# Editing a minibinder against a dehydrogenase NAD binding domain

The target is the NAD binding domain of a 6-phosphogluconate dehydrogenase family protein from Mycobacteriales.

Target sequence: MCVLGLGLIGGSIMRATAAAGREVFGYNRSVEGAHGARTEGFDASTDLSATLNRAADIEALIVLAVPMPALPNMLAHIRESAPTVR

Starting binder: SIEEEFEGTGRVAALVYDPERDEITLYIYEKSPSGRSFFRRTMPKSNLKEAIERIFRAAGIPSEEVEVVQ

Structure prediction before any mutation:
Amino acid sequence: MCVLGLGLIGGSIMRATAAAGREVFGYNRSVEGAHGARTEGFDASTDLSATLNRAADIEALIVLAVPMPALPNMLAHIRESAPTVR
Amino acid sequence: SIEEEFEGTGRVAALVYDPERDEITLYIYEKSPSGRSFFRRTMPKSNLKEAIERIFRAAGIPSEEVEVVQ
């Protein structure tokens, strides 16, 4: 499972997936958010293109977990970063 | 839209949080050779466990393995 956005909701998804014993990795735009997840032992990155390519390679379910105001910017960033996920 | 950005992907999900209403909207998009399916449901944020259980079902993870901390 690939989680885009590691705020409150994305963090909950990531923790629940790991607790179920399944592979999970995430993306967060801010270094602080990605670092926080990594200190909890999760695989998190600030590189959206690399994250999307990894998800495509293993056919992971992609989950967007963002507040509504952030959704347009996330979608625009995805469009710029990940032609291979299409 | 979410669907347009992931048109080539077989499955994608979204959990979008509306801080003004304290609600979450669950989106699940699936594409198959025969067509597409779409699921959308808005629910209170307190229903986050149910939303994650639906995401797990789409990912093939049994729902009894879901442990959500709010």

Every structure and every effect on binding here is a computational prediction, not a measurement.

## Helix 1 and the strands

Step 1 applies V12A/K45I/A59V to the starting binder, our initial working design. The binder's V12, in strand 1, rests against target I62, its loop residue K45 grazes target L8, and its A59, in helix 2, sits on target L61. The variant's predicted affinity, set against the working design, comes out far behind. No reliable bound structure emerges. Trimming V12 may leave a gap, and a branched valine at 59 may crowd the target, but the three edits cannot be judged separately.

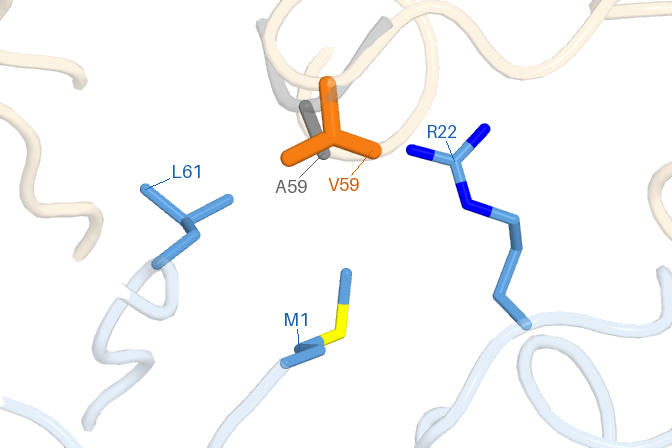
The A59V edit near target M1, R22 and L61, with the old side chain gray, the new one orange and target residues blue. Only one of the repeated predictions is pictured each time, with dashes for its possible hydrogen bonds; only those that persist from model to model count as bonds in the text.

Step 2 is F6W, in helix 1, where the binder's phenylalanine nestles among target I62, L64, I78 and V85. On this prediction, F6W would make binding about the same, so F6 stays. The tryptophan lies against target L75 instead. Binder V12 picks up target I78 and binder Y27 picks up target M68, while binder I2 leaves target L71 and L75. The larger ring seems to be accommodated by trading one set of hydrophobic contacts for another.

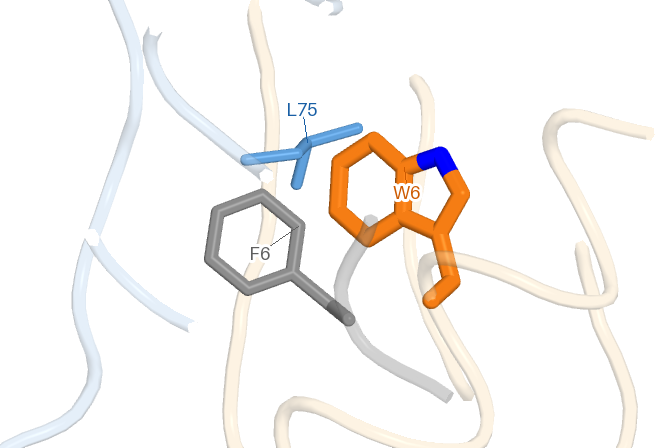
F6W beside target L75, with the old binder laid onto the new pose.

Step 3, A14Q, changes a strand 1 alanine that only brushes target L64. The variant is predicted to bind far worse, and it finds no dependable docking position. The flanking binder residues, A13 and L15, hydrogen bond to the target's backbone, so a long polar side chain between them may disturb that close pairing.

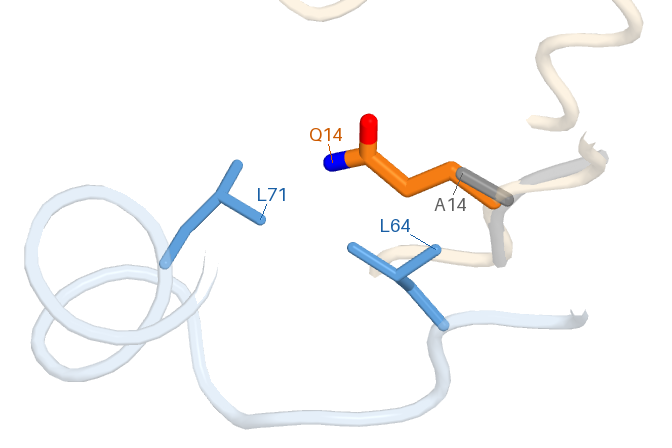
A14Q with target L64 and L71.

Step 4 is R40E, at a strand 3 position with no persistent target contact. Were the binder to take on R40E, the expected result would be essentially no change in binding, and the edit is not kept. The glutamate has no steady partner on the target either, which probably explains why reversing the charge matters so little.

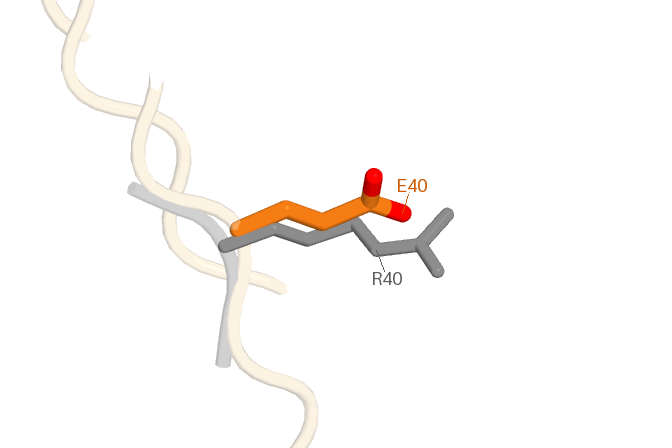
R40E, with no target residue close enough to be drawn.

## Helix 2, the loops and the hydrophobic contacts

Step 5, A59P, replaces the helix 2 alanine that touches target L61. Its computed affinity comes out far behind that of the working design, with no trustworthy complex to inspect. Proline lacks the backbone NH that a helix uses for hydrogen bonding, so it may distort this end of helix 2. Valine here was also part of a large loss, consistent with a site that suits a small, helix-friendly residue.

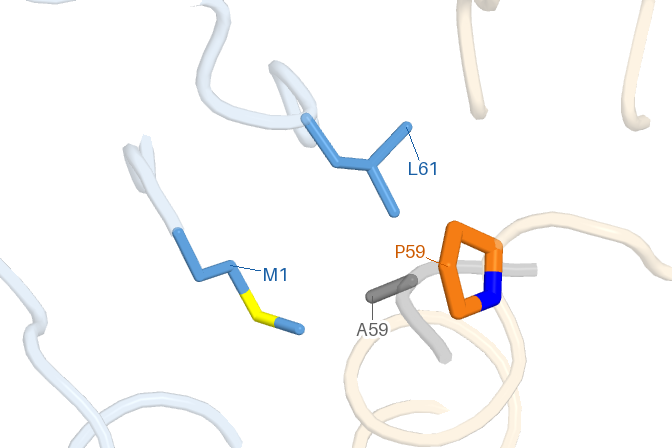
A59P near target M1 and L61, with the variant laid onto the earlier design's pose.

Step 6 is I61V, in the loop after helix 2, where the binder's isoleucine leans on target R22. On this prediction, the edit would make binding weaker. Valine still reaches R22, and binder G60 even gains a backbone hydrogen bond to it, so the contacts do not explain the loss. The smaller side chain may simply bury less surface.

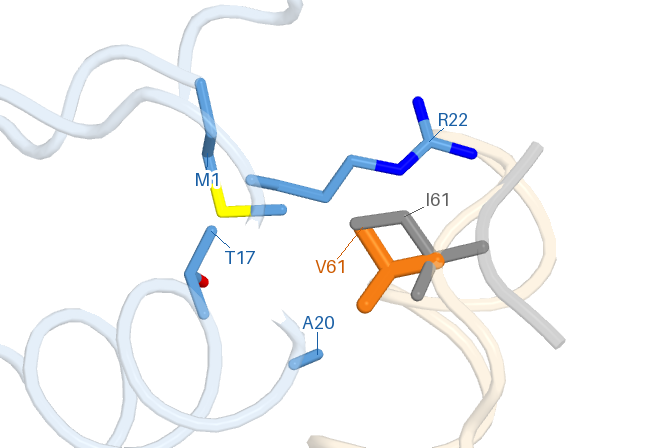
I61V among target M1, T17, A20 and R22.

Step 7 combines L15A/I55N/E67F. Binder L15 contacts target I9 and pairs its backbone with target L64 and V66. Binder I55 lies against target M1 and V63, while binder E67 just skims target A16 and A19. The variant is expected to bind much worse, and its placement is uncertain. Shortening one hydrophobic side chain and making another polar plausibly weakens the nonpolar core of the interface, though E67F could contribute too.

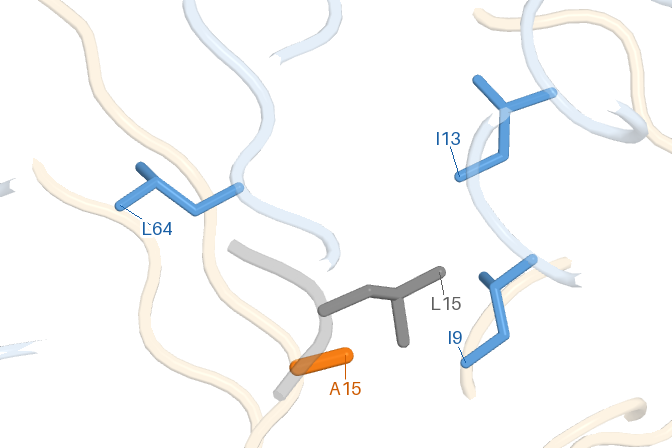
L15A with target I9, I13 and L64.

Step 8, S1I/P19A/E65R, changes three loop positions. Binder S1 and P19 make glancing contact with target L75 and P69, respectively, and binder E65 rests on target A20. Were the binder to take these on, the modelled result would be a large loss of binding. No clear binding mode remains. An arginine at 65 might repel nearby target R22, and removing the proline might loosen its loop, but neither effect is isolated.

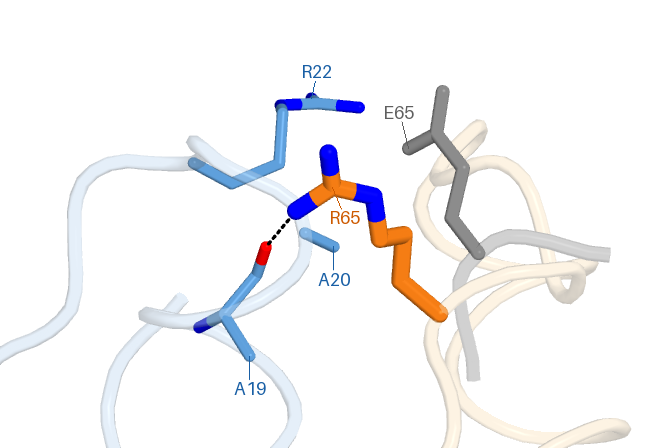
E65R near target A19, A20 and R22.

Step 9 is F56S. This helix 2 phenylalanine spans target M1, in a strand, and target A16 and T17, in a helix. Set against the working design, the variant's predicted affinity falls far behind, and no convincing complex forms. Serine is small and polar, so it probably leaves empty the space that the ring fills between those two target elements.

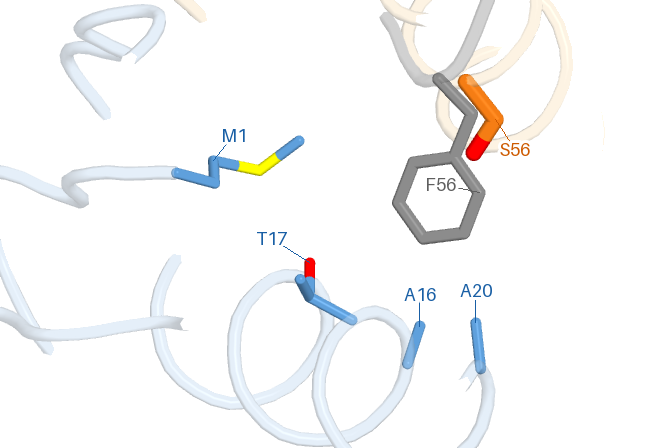
F56S with target M1, A16, T17 and A20, the variant laid onto the earlier design's pose.

Step 10, A14Y, returns to the strand 1 alanine that lightly touches target L64. On this prediction, A14Y would make binding far weaker, and the binder cannot be placed with confidence. Tyrosine and glutamine differ chemically but are both much larger than alanine, which suggests limited room. A residue with little contact does not necessarily have space to grow.

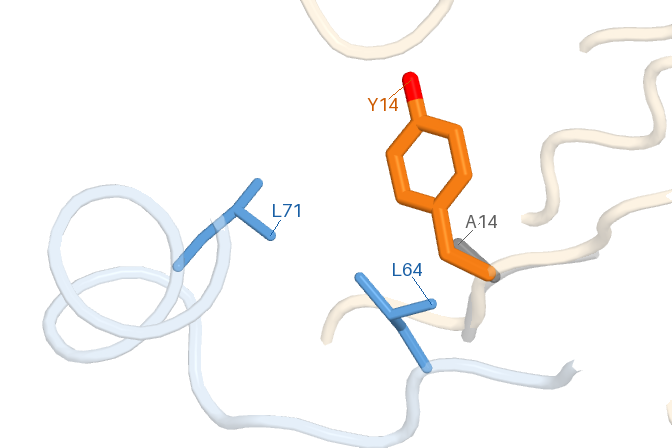
A14Y with target L64 and L71.

Step 11 is F6Q, replacing the helix 1 ring that sits among target I62, L64, I78 and V85. The variant probably binds far worse, going by a prediction that yields no settled structure for the complex. Since tryptophan is tolerated here, the likely requirement is a large hydrophobic surface, which glutamine's amide cannot offer these aliphatic neighbors.

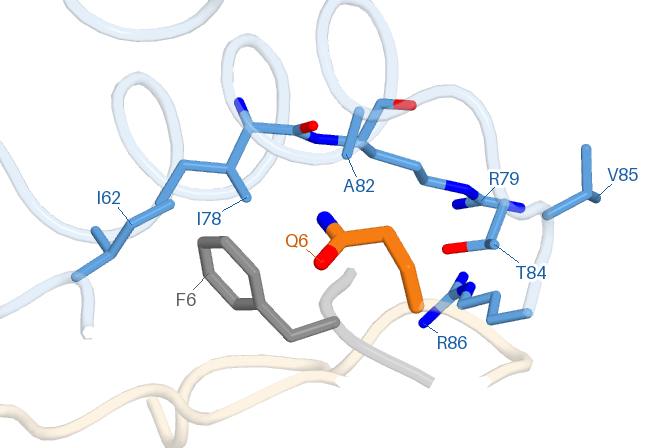
F6Q amid target residues including I62, I78, R79 and V85.

## The C-terminal tail and the loop after helix 1

Step 12, V69N, changes a tail residue whose backbone hydrogen bonds to target S12. Were the binder to take on V69N, the predicted result would be an improvement in binding, and this variant becomes the working design.

N69 itself holds no steady contact with the target, and the gains appear far from it. Binder R11 pairs its backbone with target I62, binder F6 reaches target L75, and binder E5 gains a backbone hydrogen bond with target R79. Meanwhile, binder I2 and E5 lose their packing against target L75. A polar residue may suit an exposed tail better and let the binder settle differently, but the local contacts offer no direct explanation.

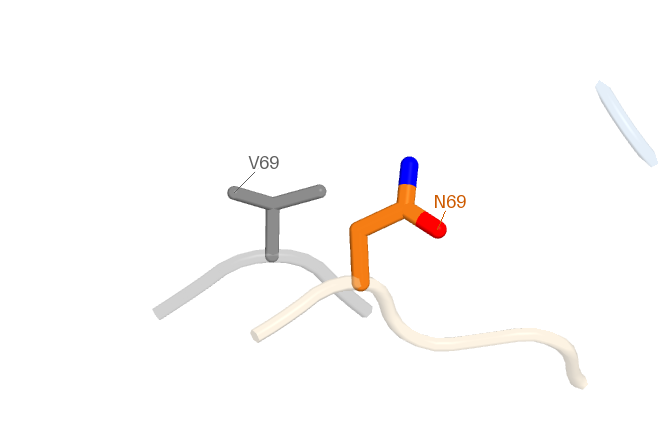
V69N, with no target residue near enough to be drawn.

Step 13 adds T9L, in the loop between helix 1 and strand 1. In the current working design, this threonine lies against target I78 and R79. The computed affinity of the variant comes out far ahead, so T9L is carried forward with V69N.

Leucine keeps the same two partners. Its larger, wholly nonpolar side chain probably covers target I78 and the aliphatic stem of R79 better, with no hydroxyl to bury. Nearby, binder E7 gains a backbone hydrogen bond with target R79, and binder V12 and A13 pack against target I62 and V63, respectively. The predicted gain comes despite losing the salt bridge from binder E5 to target R79, the backbone pairing of binder R11, and the contact of binder V12 with target L64.

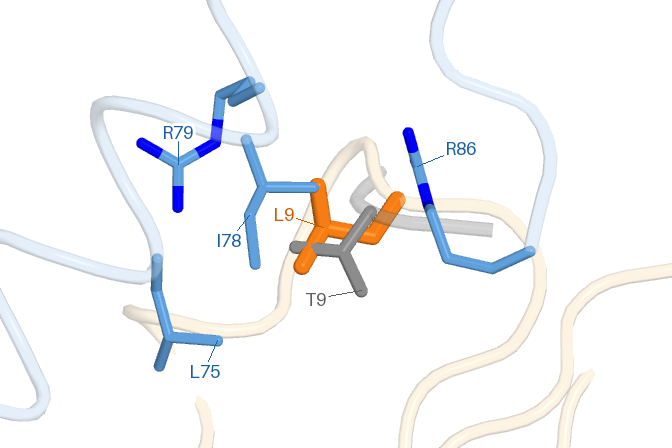
T9L with target L75, I78, R79 and R86.

## Around the target's L8 and M68–L75 helices

Step 14 is A14L/Y27F/E65D. Binder A14 grazes target L64 and L71, and binder Y27, in strand 2, rests on target M68. Binder E65 touches target A20 and forms a salt bridge with target R22. On this prediction, the edits would make binding far weaker, and none is kept.

L14 now presses against target L64 and L71, but F27 lets go of target M68, and the shorter D65 loses the salt bridge and hardly reaches target A20. Strand 1 gains backbone hydrogen bonds, while helix 1 loses contacts with target L71, P72 and R79. Leucine may be displacing helix 1, which would fit the other enlargements at position 14, although the losses at 27 and 65 could matter as much.

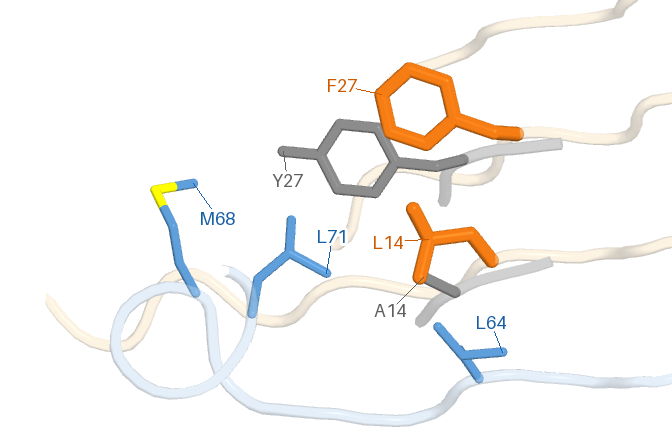
A14L and Y27F with target L64, M68 and L71.

Step 15 is I2M/G10R/K45Y. Binder I2 contacts target L71, binder G10 only skims target R86, and binder K45 lies against target L8. The variant is predicted to bind better, and all three edits join the working design.

Each new side chain reaches further. M2 spans target M68 and L71, Y45 covers target L8 and I9, and R10 lies along target T84 and R86, although this brings two positive charges close together. Binder A14 also gains packing with target L71, and binder Y17 with target L8. Broader coverage of nonpolar surface probably outweighs any repulsion, but no single edit can take the credit.

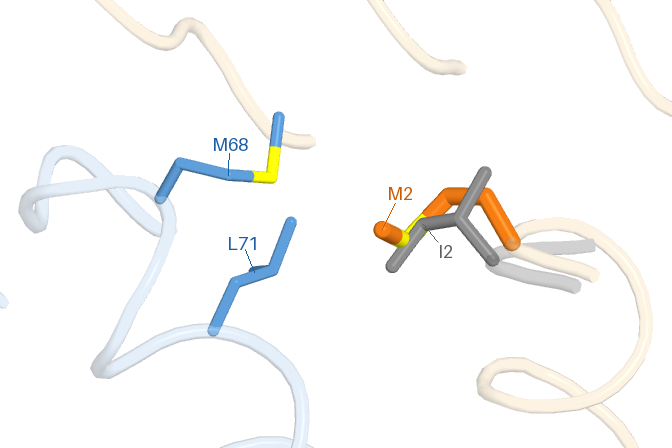
I2M beside target M68 and L71.

Step 16, Y45F, removes the hydroxyl from the binder tyrosine covering target L8 and I9. Were the binder to take on Y45F, the expected result would be a large loss of binding, so tyrosine stays. Phenylalanine touches the same two residues, yet binder Y17 loses target L8, binder A14 loses target L71, and binder R11 loses target R86. The hydroxyl may help position the ring or its neighbors. No hydrogen bond from it to the target is seen, however, and the size of the loss is not well explained.

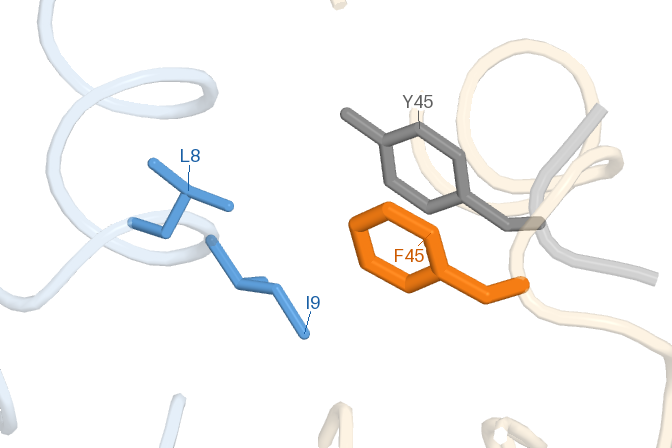
Y45F with target L8 and I9.

Step 17, F6Y, adds a hydroxyl to the helix 1 phenylalanine, which now rests on target L75. The variant's predicted affinity, set against the working design, comes out behind, and F6 is retained. Tyrosine touches the same leucine, so the contacts reveal no cause. A polar group may be costly on this hydrophobic patch, which fits glutamine faring badly and the mostly nonpolar tryptophan breaking even, though both were tried in the starting binder.

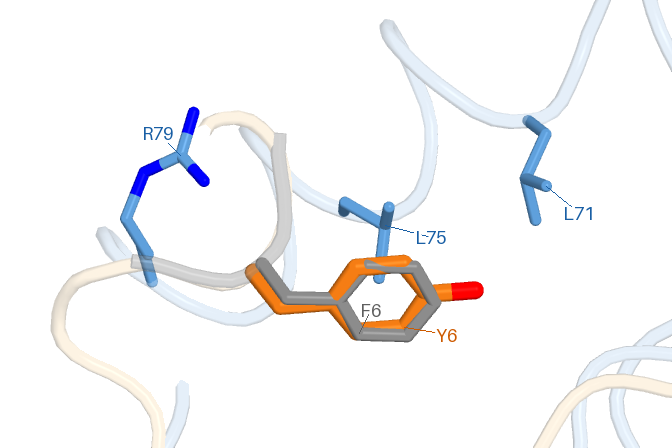
F6Y near target L71, L75 and R79.

## What this target wants from a binder

The best design overall comes from step 15 and carries I2M/T9L/G10R/K45Y/V69N. It is predicted to bind far better than the starting binder, with a confidently modelled interface.

Final binder: SMEEEFEGLRRVAALVYDPERDEITLYIYEKSPSGRSFFRRTMPYSNLKEAIERIFRAAGIPSEEVEVNQ

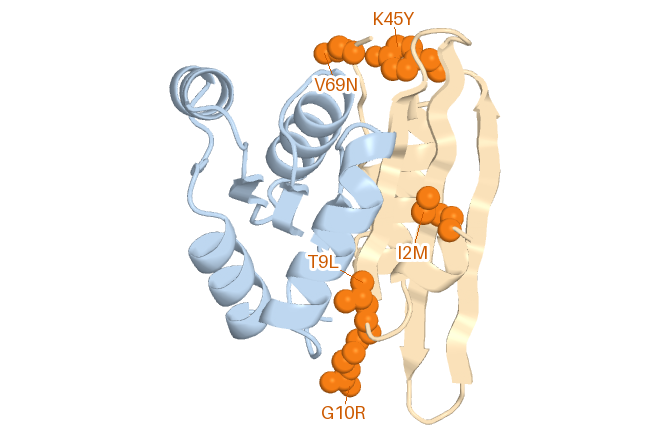
The whole final complex, with the target pale blue, the binder pale orange and side chains that differ from the start as orange spheres.

The predictions favor a binder strand paired with the target's backbone at I62 and L64, through binder A13 and L15, with hydrophobic packing on both sides. On one side, the target helix from M68 to R79 is best served by leucine at binder position 9, the clearest single gain, and a hydrophobic aromatic ring at 6. Methionine at 2 also fits, though its benefit is known only in combination, like that of arginine at 10.

On the other side, the predictions favor tyrosine over phenylalanine at binder position 45, covering target L8 and I9. They also favor keeping the ring of binder F56 against target M1, A16 and T17, a small alanine at 59, and isoleucine at 61. Binder I55 and the salt-bridging E65 look worth preserving, although they were changed only alongside other residues. In the tail, asparagine is preferred to valine at 69.

The edits to avoid, on these predictions, are larger side chains at binder position 14, glutamine or tyrosine at 6, a small polar residue at 56, proline at 59, and trimming either the isoleucine at 61 or the hydroxyl at 45.